# Mutating an antibody Fv against a CsoR family regulator

The target is a CsoR family transcriptional regulator from Bacillota, possibly just one domain of the full protein. The site is mostly helical, with a short loop between the helices. It offers basic side chains at one end and acidic ones around the loop, along with amides and small nonpolar residues.

Target sequence: MEHMNHDMHKHTHRENQEIIDLINRLNRLEGQVRGIKTMVESDVYCDDILIQVAAVKSALDAFASQLFAQHIKTCVVRDIQAGKAEIVDELMTTVKRLTR

Starting Fv: VH: DVQLQESGPSLVKPSQTLSLTCSVTGDSITNGMWSWIRKFPGNRLEYMGYVDYNGDTYYNPSLKSRISITRDTSKNQYYLDLNSVTTEDTATYYCANSLGDYWGQGTLVTVSA VL: DIVLTQSPATLSVTPGNSVSLSCRASQSIRKALHWYQQKSHESPRLLIKAASKRESGIPSRFSGSGSGTDFTLSINSVETEDFGMYFCQQLRSRPSTFGGGTKLEIK

Backbone model:
């Protein structure tokens, strides 16, 4: 009973922190996109705009990788252990989308 | 939120390399572009260059061949190396994000014999 | 390089009065201009971006205007905390350059 309660609290805290980290990444991305809009509106040096665009693409890739890793560690492992092997085909489709 | 802090020696001898560190907290240096700017005695500001999210750099042509900006993403730090300094390189050095909304406190570097 | 000429070099004002600071570019920079405030022993603080967009947390008494080569920073009813240096920066052409600054001081 007490051992299970400690494990549940630790698991819940870790999941909450992971969600907070993902949201913080998205908040930074949102600010960066807004910055690009201002740069376009003011006609800042074009290459500086393109570099910011590339930076946002890279940050979004990092976000997707973090979310993908979280998905593997939780839902995919759980479904495979439950004998739901079709999750593997779904995962491979997702990999194709993220690496295009 | 985002904070930048410069560190390094305050005194450098002519012909040596000036080396500074910018420590960044509250954001990853793999996000955006990160700059060095200096302010000379007499209030003249000079944009020196940046390192971008991918580690690629831009340098002001006035500093060409003397400047190097590098980074260490594991420490969330980026660096300035300025070679072959003279007394004309005496200035307050700032690190800043390239959008200009976050600046370090600045560090005065004096180049003197 | 694009040269930014700020005038006047020094502006003396009694608190409560309004002032205008000028930044002129040697060629058109469209609206790619930032305004900074720098007080003694502090780092620059971004006030206005894109010629007229006030940065978050900046008092409404600060406003920017202009496009092309002629830009103005206006401070309505100057307060004692406003004294210090003001710089403009262009982001239209590499290398990015700064104006020589205007010192705002108490009359």
């Amino acid at each position: 009973m007490e051992h299970m309660n400690h494990d549940m609290h630790k698991h819940t805290h870790r999941e909450n922190q992971e969600i907070i980290d993902l949201i913080n990444r998205l908040n930074r991305l949102e600010g960066q996109v807004r910055g690009i809009k201002t740069m376009v509106e003011s006609d800042v040096y074009c290459d500086d705009i393109l570099i910011q665009v590339a930076a946002v693409k890279s940050a979004l890739d990092a976000f997707a990788s973090q979310l993908f890793a979280q998905h593997i560690k939780t839902c995919v492992v759980r479904d495979i252990q439950a004998g739901k092997a079709e999750i593997v085909d779904e995962l491979m489709t997702t990999v194709k989308r993220l690496t295009r | 939120d985002v904070q930048l802090q410069e560190s390094g020696p305050s005194l450098v001898k002519p012909s040596q390399t000036l080396s500074l560190t910018c420590s960044v907290t509250g954001d990853s240096i793999t996000n955006g572009m990160w700059s060095w700017i200096r302010k000379f005695p007499g209030n003249r500001l000079e944009y020196m260059g940046y390192v971008d999210y991918n580690g690629d750099t831009y340098y002001n042509p006035s500093l060409k061949s003397r400047i190097s900006i590098t980074r260490d993403t594991s420490k969330n730090q980026y660096y300035l190396d300025l070679n072959s300094v003279t007394t004309e390189d005496t200035a307050t050095y700032y690190c800043a994000n390239s959008l200009g909304d976050y600046w370090g406190q600045g560090t005065l570097v004096t180049v003197s014999a | 390089d694009i040269v930014l000429t700020q005038s006047p070099a020094t502006l003396s004002v009694t608190p409560g009065n309004s002032v205008s600071l000028s930044c002129r570019a040697s060629q058109s920079i469209r609206k790619a201009l930032h305004w900074y405030q720098q007080k003694s022993h502090e780092s620059p603080r971004l006030l206005i971006k894109a010629a007229s967009k006030r940065e978050s947390g900046i008092p409404s008494r600060f406003s920017g205007s202009g496009s092309g080569t002629d830009f103005t920073l206006s401070i309505n009813s100057v307060e004692t905390e406003d004294f210090g240096m003001y710089f403009c920066q262009q982001l239209r052409s590499r290398p990015s350059t700064f104006g020589g600054g205007t010192k705002l001081e108490i009359k």

Heavy and light chain residues carry the prefixes H: and L:, and residues without a prefix belong to the target. Numbering runs sequentially along each chain and follows no antibody scheme. Every structure and effect described here comes from prediction, with no binding measured at the bench.

In the starting model, the heavy chain lies against the helices, touching Arg28, Ile51, Ala54, Ala55 and Ser58. The light chain covers the stretch from Thr38 to Asp48, including the loop of Asp43, Val44 and Tyr45. Each step mutates the incumbent, the best design so far, and is judged against it.

## 1. L:Leu91 to Val

Shortening L:Leu91 to Val, in CDR-L3, is predicted to impair binding. The leucine packs against Val44 while its main chain hydrogen bonds to that of Tyr45. The mutant cannot be placed with confidence, so its contacts are unknown. A shorter, β-branched side chain may reach Val44 poorly or disturb the backbone pairing. The starting design remains the incumbent.

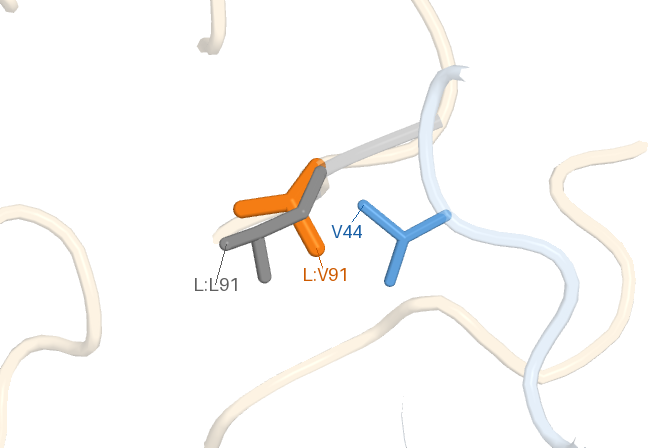
L:Leu91 to Val beside Val44, with the old side chain in gray, the new one in orange and target residues in blue. Throughout, dashed lines are the polar contacts of just the one model drawn; the discussion ignores those that don't recur across predictions.

## 2. H:Met33 to Ile

With H:Met33 changed to Ile in CDR-H1, the modelled interaction gets stronger. Methionine packs against Ile51, whereas isoleucine touches both Ile51 and Gln52. Other contacts appear too: H:Asn31 makes a backbone hydrogen bond to Gln32 and rests on Ala59, and H:Leu99 meets Gln52. The compact, stiffer side chain probably lets the heavy chain settle closer to the helices. This design becomes the incumbent.

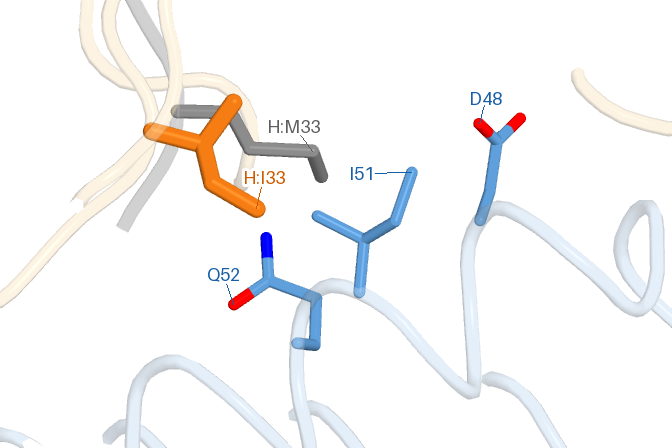
H:Met33 to Ile, shown with Asp48, Ile51 and Gln52.

## 3. L:Arg94 to Lys

Replacing L:Arg94 with Lys in CDR-L3 weakens the modelled interaction. The arginine lies against Tyr45 and forms salt bridges with Asp47 and Asp48. Lysine keeps the charge, but the resulting pose is too uncertain to read. Perhaps the broad guanidinium group spans neighboring carboxylates in a way an amine cannot. The arginine stays.

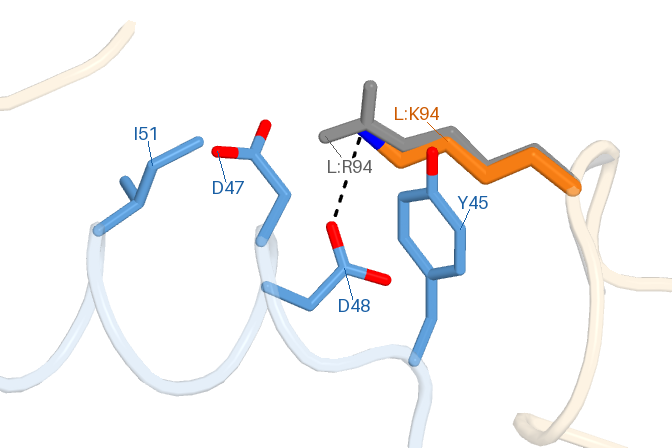
L:Arg94 to Lys, shown with Tyr45, Asp47, Asp48 and Ile51.

## 4. H:Asp27 to Tyr and H:Asn31 to Asp

Together, H:Asp27 to Tyr and H:Asn31 to Asp are predicted to improve binding greatly. Both sit in CDR-H1. The tyrosine gives up the aspartate's salt bridge with Arg28, but still packs against that residue and adds a hydrogen bond to Gln32. H:Asp31 preserves the asparagine's contacts with Gln32 and Ala59 and gains a salt bridge with Arg25.

In effect, the loop's negative charge moves from one target arginine to another. This step alone cannot apportion the credit, and both mutations are carried forward.

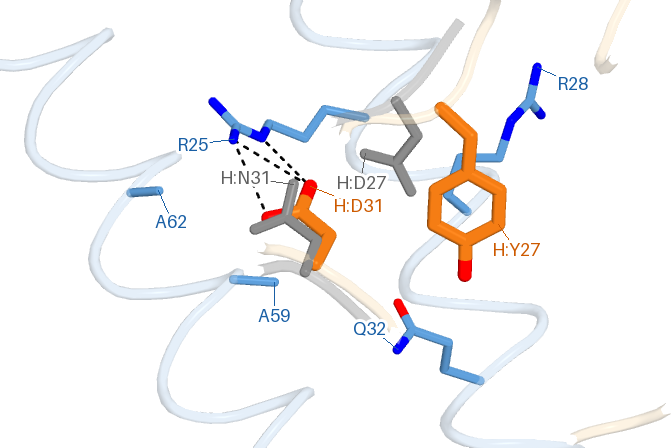
H:Asp27 to Tyr and H:Asn31 to Asp, shown with Arg25, Arg28, Gln32, Ala59 and Ala62.

## 5. L:Arg94 to Lys

On the new incumbent, L:Arg94 to Lys is again predicted to impair binding. This time the contacts can be read: lysine packs against Tyr45 and pairs with Asp48, but the salt bridge to Asp47 is gone. That supports the idea that the shape of the charged group matters here. The mutation is dropped.

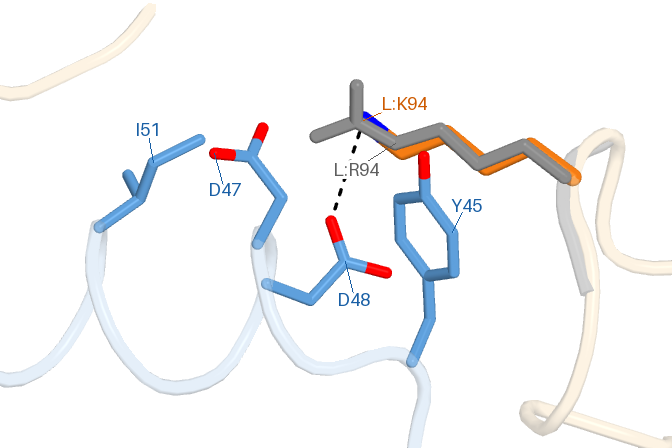
L:Arg94 to Lys among Tyr45, Asp47, Asp48 and Ile51.

## 6. H:Asp31 to Ser

The modelled interaction gets weaker when H:Asp31 becomes Ser. Serine retains the backbone hydrogen bond to Gln32 and the contact with Ala59, but cannot form the salt bridge with Arg25. New packing of H:Tyr27 on Gln32 and a backbone hydrogen bond from H:Thr30 to Ser58 do not make up the difference. The charge therefore seems to contribute in its own right, and the aspartate is kept.

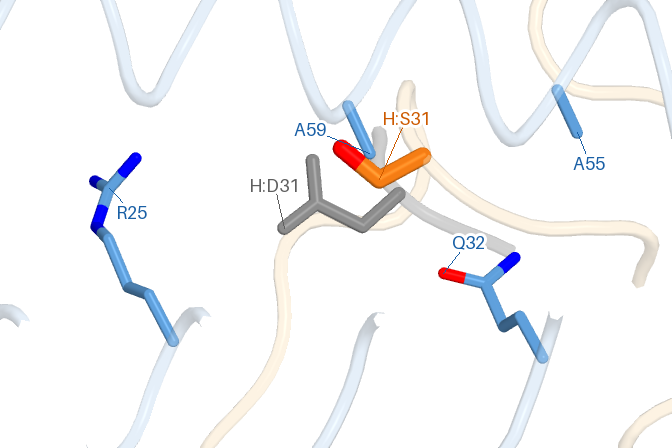
H:Asp31 to Ser, shown with Arg25, Gln32, Ala55 and Ala59.

## 7. H:Ile33 to Leu and H:Leu99 to Tyr

Combining H:Ile33 to Leu with H:Leu99 to Tyr, in CDR-H3, is predicted to impair binding severely. In the incumbent these residues converge on Gln52, with H:Ile33 also touching Ile51 and H:Leu99 touching Gln32. The double mutant has no reliable binding geometry. Altered branching or a bulky ring could spoil this shared packing, but the two effects cannot be separated. Neither mutation is retained.

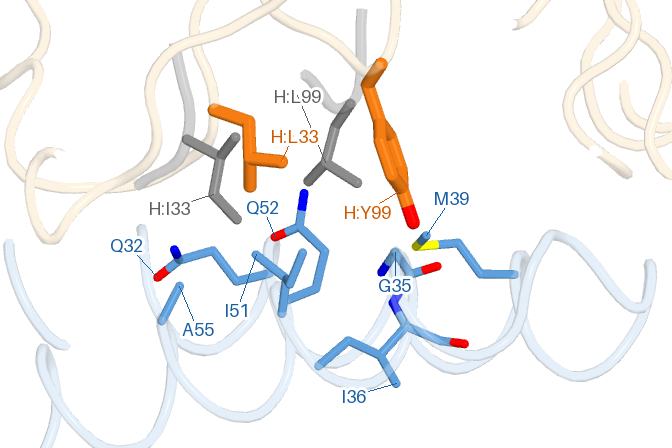
H:Ile33 to Leu and H:Leu99 to Tyr, shown with target residues including Gln32, Ile51, Gln52 and Ala55.

## 8. H:Ser28 to Tyr

Changing H:Ser28 to Tyr in CDR-H1 strengthens the modelled interaction. The serine only grazes Arg25. Tyrosine packs against both Arg25 and Asp21 and hydrogen bonds to Asp21, while its neighbor H:Tyr27 gains packing on Gln32. A ring tipped with a hydroxyl plausibly suits this spot because it can lie along the arginine and still reach the carboxylate a helical turn away. The mutant takes over as incumbent.

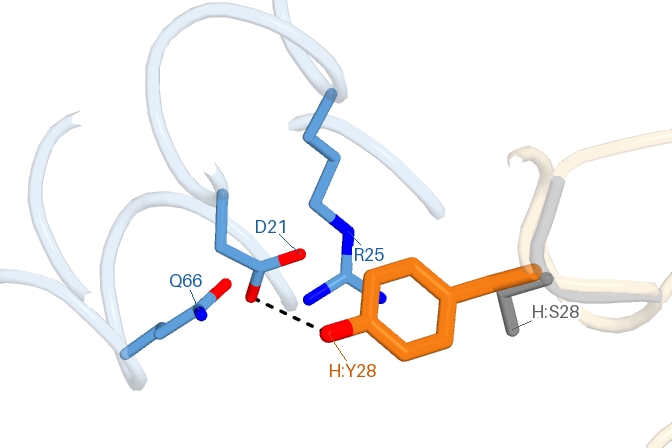
H:Ser28 to Tyr, shown with Asp21, Arg25 and Gln66.

## 9. L:Arg94 to Tyr

For L:Arg94 to Tyr, the prediction is impaired binding. The ring packs against Tyr45 and Asp48 and hydrogen bonds to Asp48, but the salt bridges to Asp47 and Asp48 are lost. Like lysine, tyrosine leaves Asp47 unengaged, which suggests that arginine's advantage lies in serving both aspartates. The incumbent is unchanged.

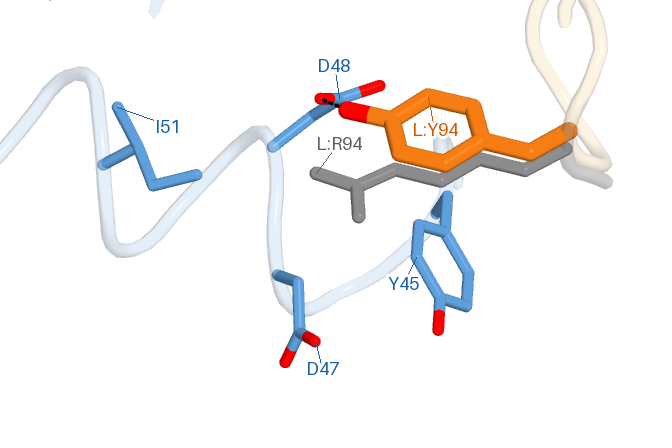
L:Arg94 to Tyr, shown with Tyr45, Asp47, Asp48 and Ile51.

## 10. L:Ile29 to Phe and L:Arg92 to Glu

The pair L:Ile29 to Phe and L:Arg92 to Glu gives a weaker modelled interaction. In CDR-L1, the isoleucine just brushes Ser42, and phenylalanine makes no persistent contact. In CDR-L3, L:Arg92 packs against Asp43 and hydrogen bonds to its backbone, whereas glutamate only skims Asp43, Val44 and Tyr45. A carboxylate beside Asp43 is a plausible liability, though the larger ring could also disturb CDR-L1. Both mutations are discarded.

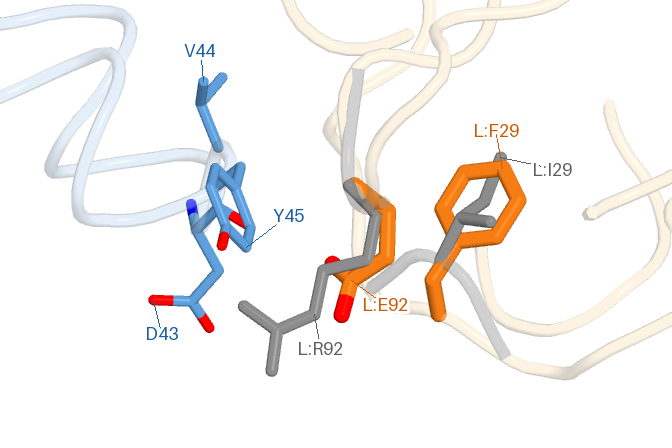
L:Ile29 to Phe and L:Arg92 to Glu, shown with Asp43, Val44 and Tyr45.

## 11. H:Tyr28 to Ser and H:Asn54 to Glu

Returning H:Tyr28 to Ser while changing H:Asn54 to Glu is predicted to impair binding. The serine loses the hydrogen bond and packing with Asp21 and is left with only a glancing contact to Arg25. Position 54, in CDR-H2, has no stable contact with the target as either residue. Given step 8, losing the tyrosine is the likelier cause, although the glutamate is not tested alone. The incumbent stands.

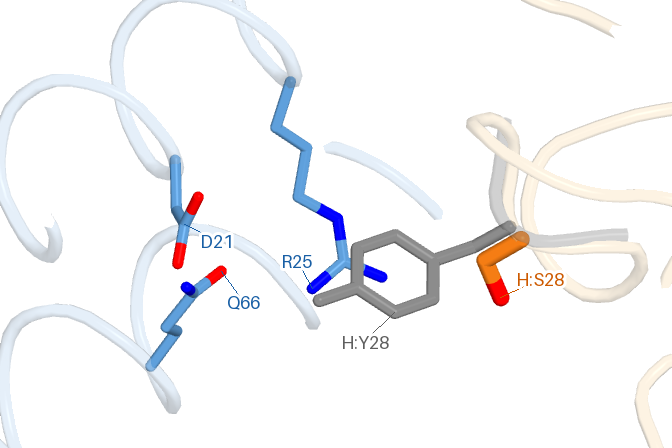
H:Tyr28 to Ser, shown with Asp21, Arg25 and Gln66.

## 12. L:Lys31 to Thr

Mutating L:Lys31 to Thr in CDR-L1 leaves predicted binding essentially unchanged. Lysine packs against Ser42 and shares a main-chain hydrogen bond with it. Threonine keeps the packing but loses that bond. Neither the bond nor the positive charge appears essential, but with no clear gain the incumbent keeps its lysine.

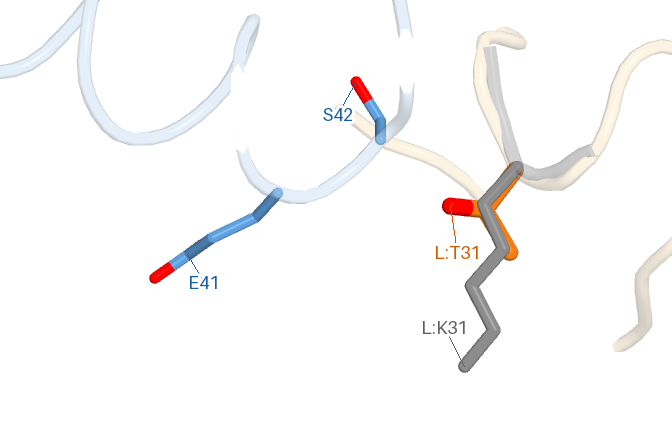
L:Lys31 to Thr, shown with Glu41 and Ser42.

## 13. L:Ala32 to Val

At the next position in CDR-L1, L:Ala32 to Val makes the modelled interaction much weaker. Alanine packs against Val44 and its backbone hydrogen bonds to that of Ser42. Valine touches both residues but loses the hydrogen bond. The effect also spreads: L:Lys31 stops packing on Ser42, L:Leu91 on Val44, and even H:Tyr27 on Gln32. The extra methyl groups probably wedge the light chain away from the target loop. The alanine stays.

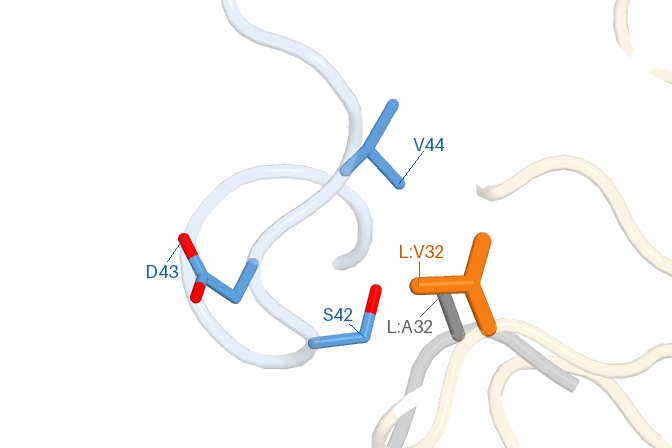
L:Ala32 to Val, shown with Ser42, Asp43 and Val44.

## 14. H:Tyr27 to Asp

Reverting H:Tyr27 to Asp is predicted to impair binding. The aspartate still touches Arg28, but the packing and hydrogen bond with Gln32 disappear, and the starting design's salt bridge with Arg28 does not return. This isolates one mutation from step 4 and indicates that the tyrosine makes its own contribution, probably by reaching Gln32 as well as Arg28. It is retained.

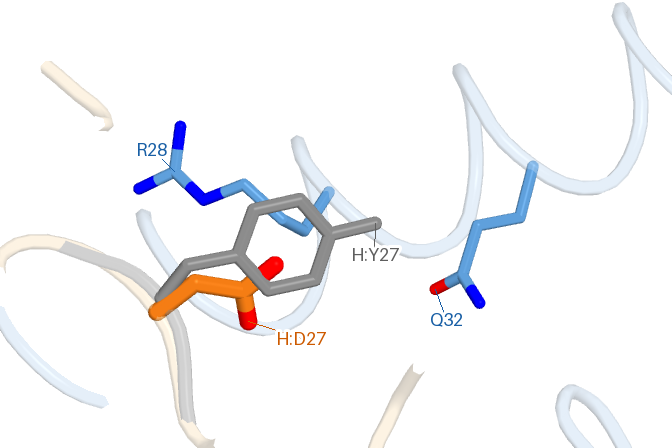
H:Tyr27 to Asp, shown with Arg28 and Gln32.

## 15. H:Asp31 to Gly

With H:Asp31 changed to Gly, the modelled interaction weakens sharply. The backbone hydrogen bond to Gln32 survives, but the salt bridge with Arg25 and the packing on Ala59 go. H:Tyr27 also loses its packing on Gln32, H:Tyr28 its hydrogen bond to Asp21, and H:Ile33 a contact with Ala55. H:Thr30 gains a backbone hydrogen bond to Ser58, as in step 6.

Serine and glycine both remove the charge, but glycine also removes the side chain and adds flexibility, which may explain why more of CDR-H1 is unsettled. The incumbent keeps its aspartate.

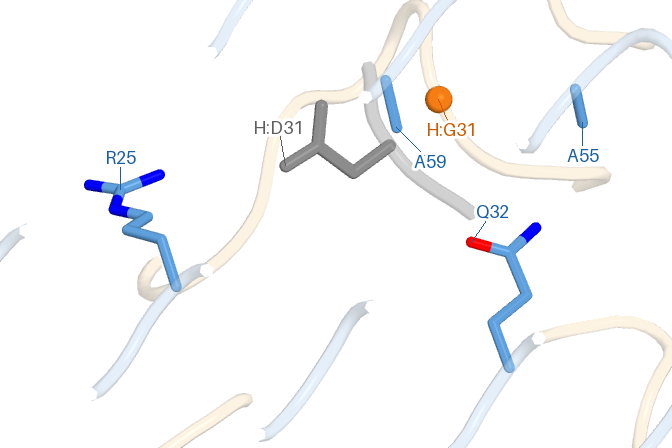
H:Asp31 to Gly, shown with Arg25, Gln32, Ala55 and Ala59.

## 16. H:Leu99 to Gln and L:Arg30 to Asn

H:Leu99 to Gln with L:Arg30 to Asn has little net effect on predicted binding. Glutamine holds on to Gln52 and trades the leucine's contact with Gln32 for one with Gly35. In CDR-L1, asparagine still packs against Asp43 but lacks the arginine's salt bridge, and L:Arg92 loses its hydrogen bond to the Asp43 backbone. Both positions may be tolerant, or a gain at one may offset a loss at the other. Neither mutation is carried forward.

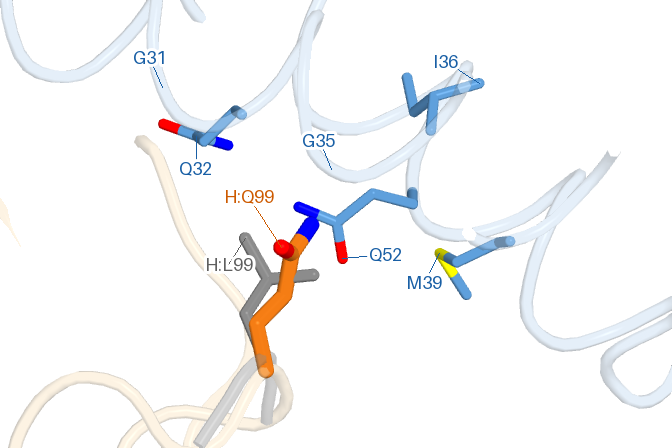
H:Leu99 to Gln, shown with Gly31, Gln32, Gly35, Ile36, Met39 and Gln52.

## The resulting design

The best design is the incumbent from step 8. Its interface is modelled with confidence, and it is predicted to bind far better than the starting Fv. All its mutations lie in CDR-H1: H:Asp27 to Tyr, H:Ser28 to Tyr, H:Asn31 to Asp and H:Met33 to Ile.

Final Fv: VH: DVQLQESGPSLVKPSQTLSLTCSVTGYYITDGIWSWIRKFPGNRLEYMGYVDYNGDTYYNPSLKSRISITRDTSKNQYYLDLNSVTTEDTATYYCANSLGDYWGQGTLVTVSA VL: DIVLTQSPATLSVTPGNSVSLSCRASQSIRKALHWYQQKSHESPRLLIKAASKRESGIPSRFSGSGSGTDFTLSINSVETEDFGMYFCQQLRSRPSTFGGGTKLEIK

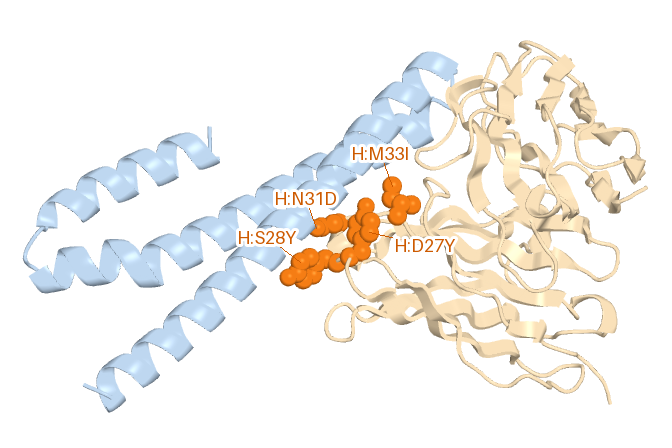
The whole final complex, with the target in pale blue, the binder in pale orange and the side chains that differ from the start as orange spheres.

## What this target wants from a binder

On the helices, the predictions favor tyrosines that combine packing with hydrogen bonding: H:Tyr27 against Arg28 and Gln32, and H:Tyr28 against Asp21 and Arg25. They also favor an aspartate at H:31 to pair with Arg25, and a compact isoleucine at H:33 over Ile51, Gln52 and Ala55. H:Tyr53 covers Ala54, Ala55 and Ser58 in both the starting and final models, but is never varied.

Around the target loop, the predictions favor the original light chain. That means a small alanine at L:32 for a close approach to Ser42, leucine at L:91 against Val44, and arginine at L:94 to engage both Asp47 and Asp48. L:31 accepts threonine, and L:30 and H:99 may have some latitude, on the evidence of a paired change only.

The changes the models disfavor most are added bulk at L:32, glycine at H:31, and leucine at H:33 combined with tyrosine at H:99. They also argue against serine at H:31, valine at L:91, lysine or tyrosine at L:94, and glutamate at L:92 combined with phenylalanine at L:29.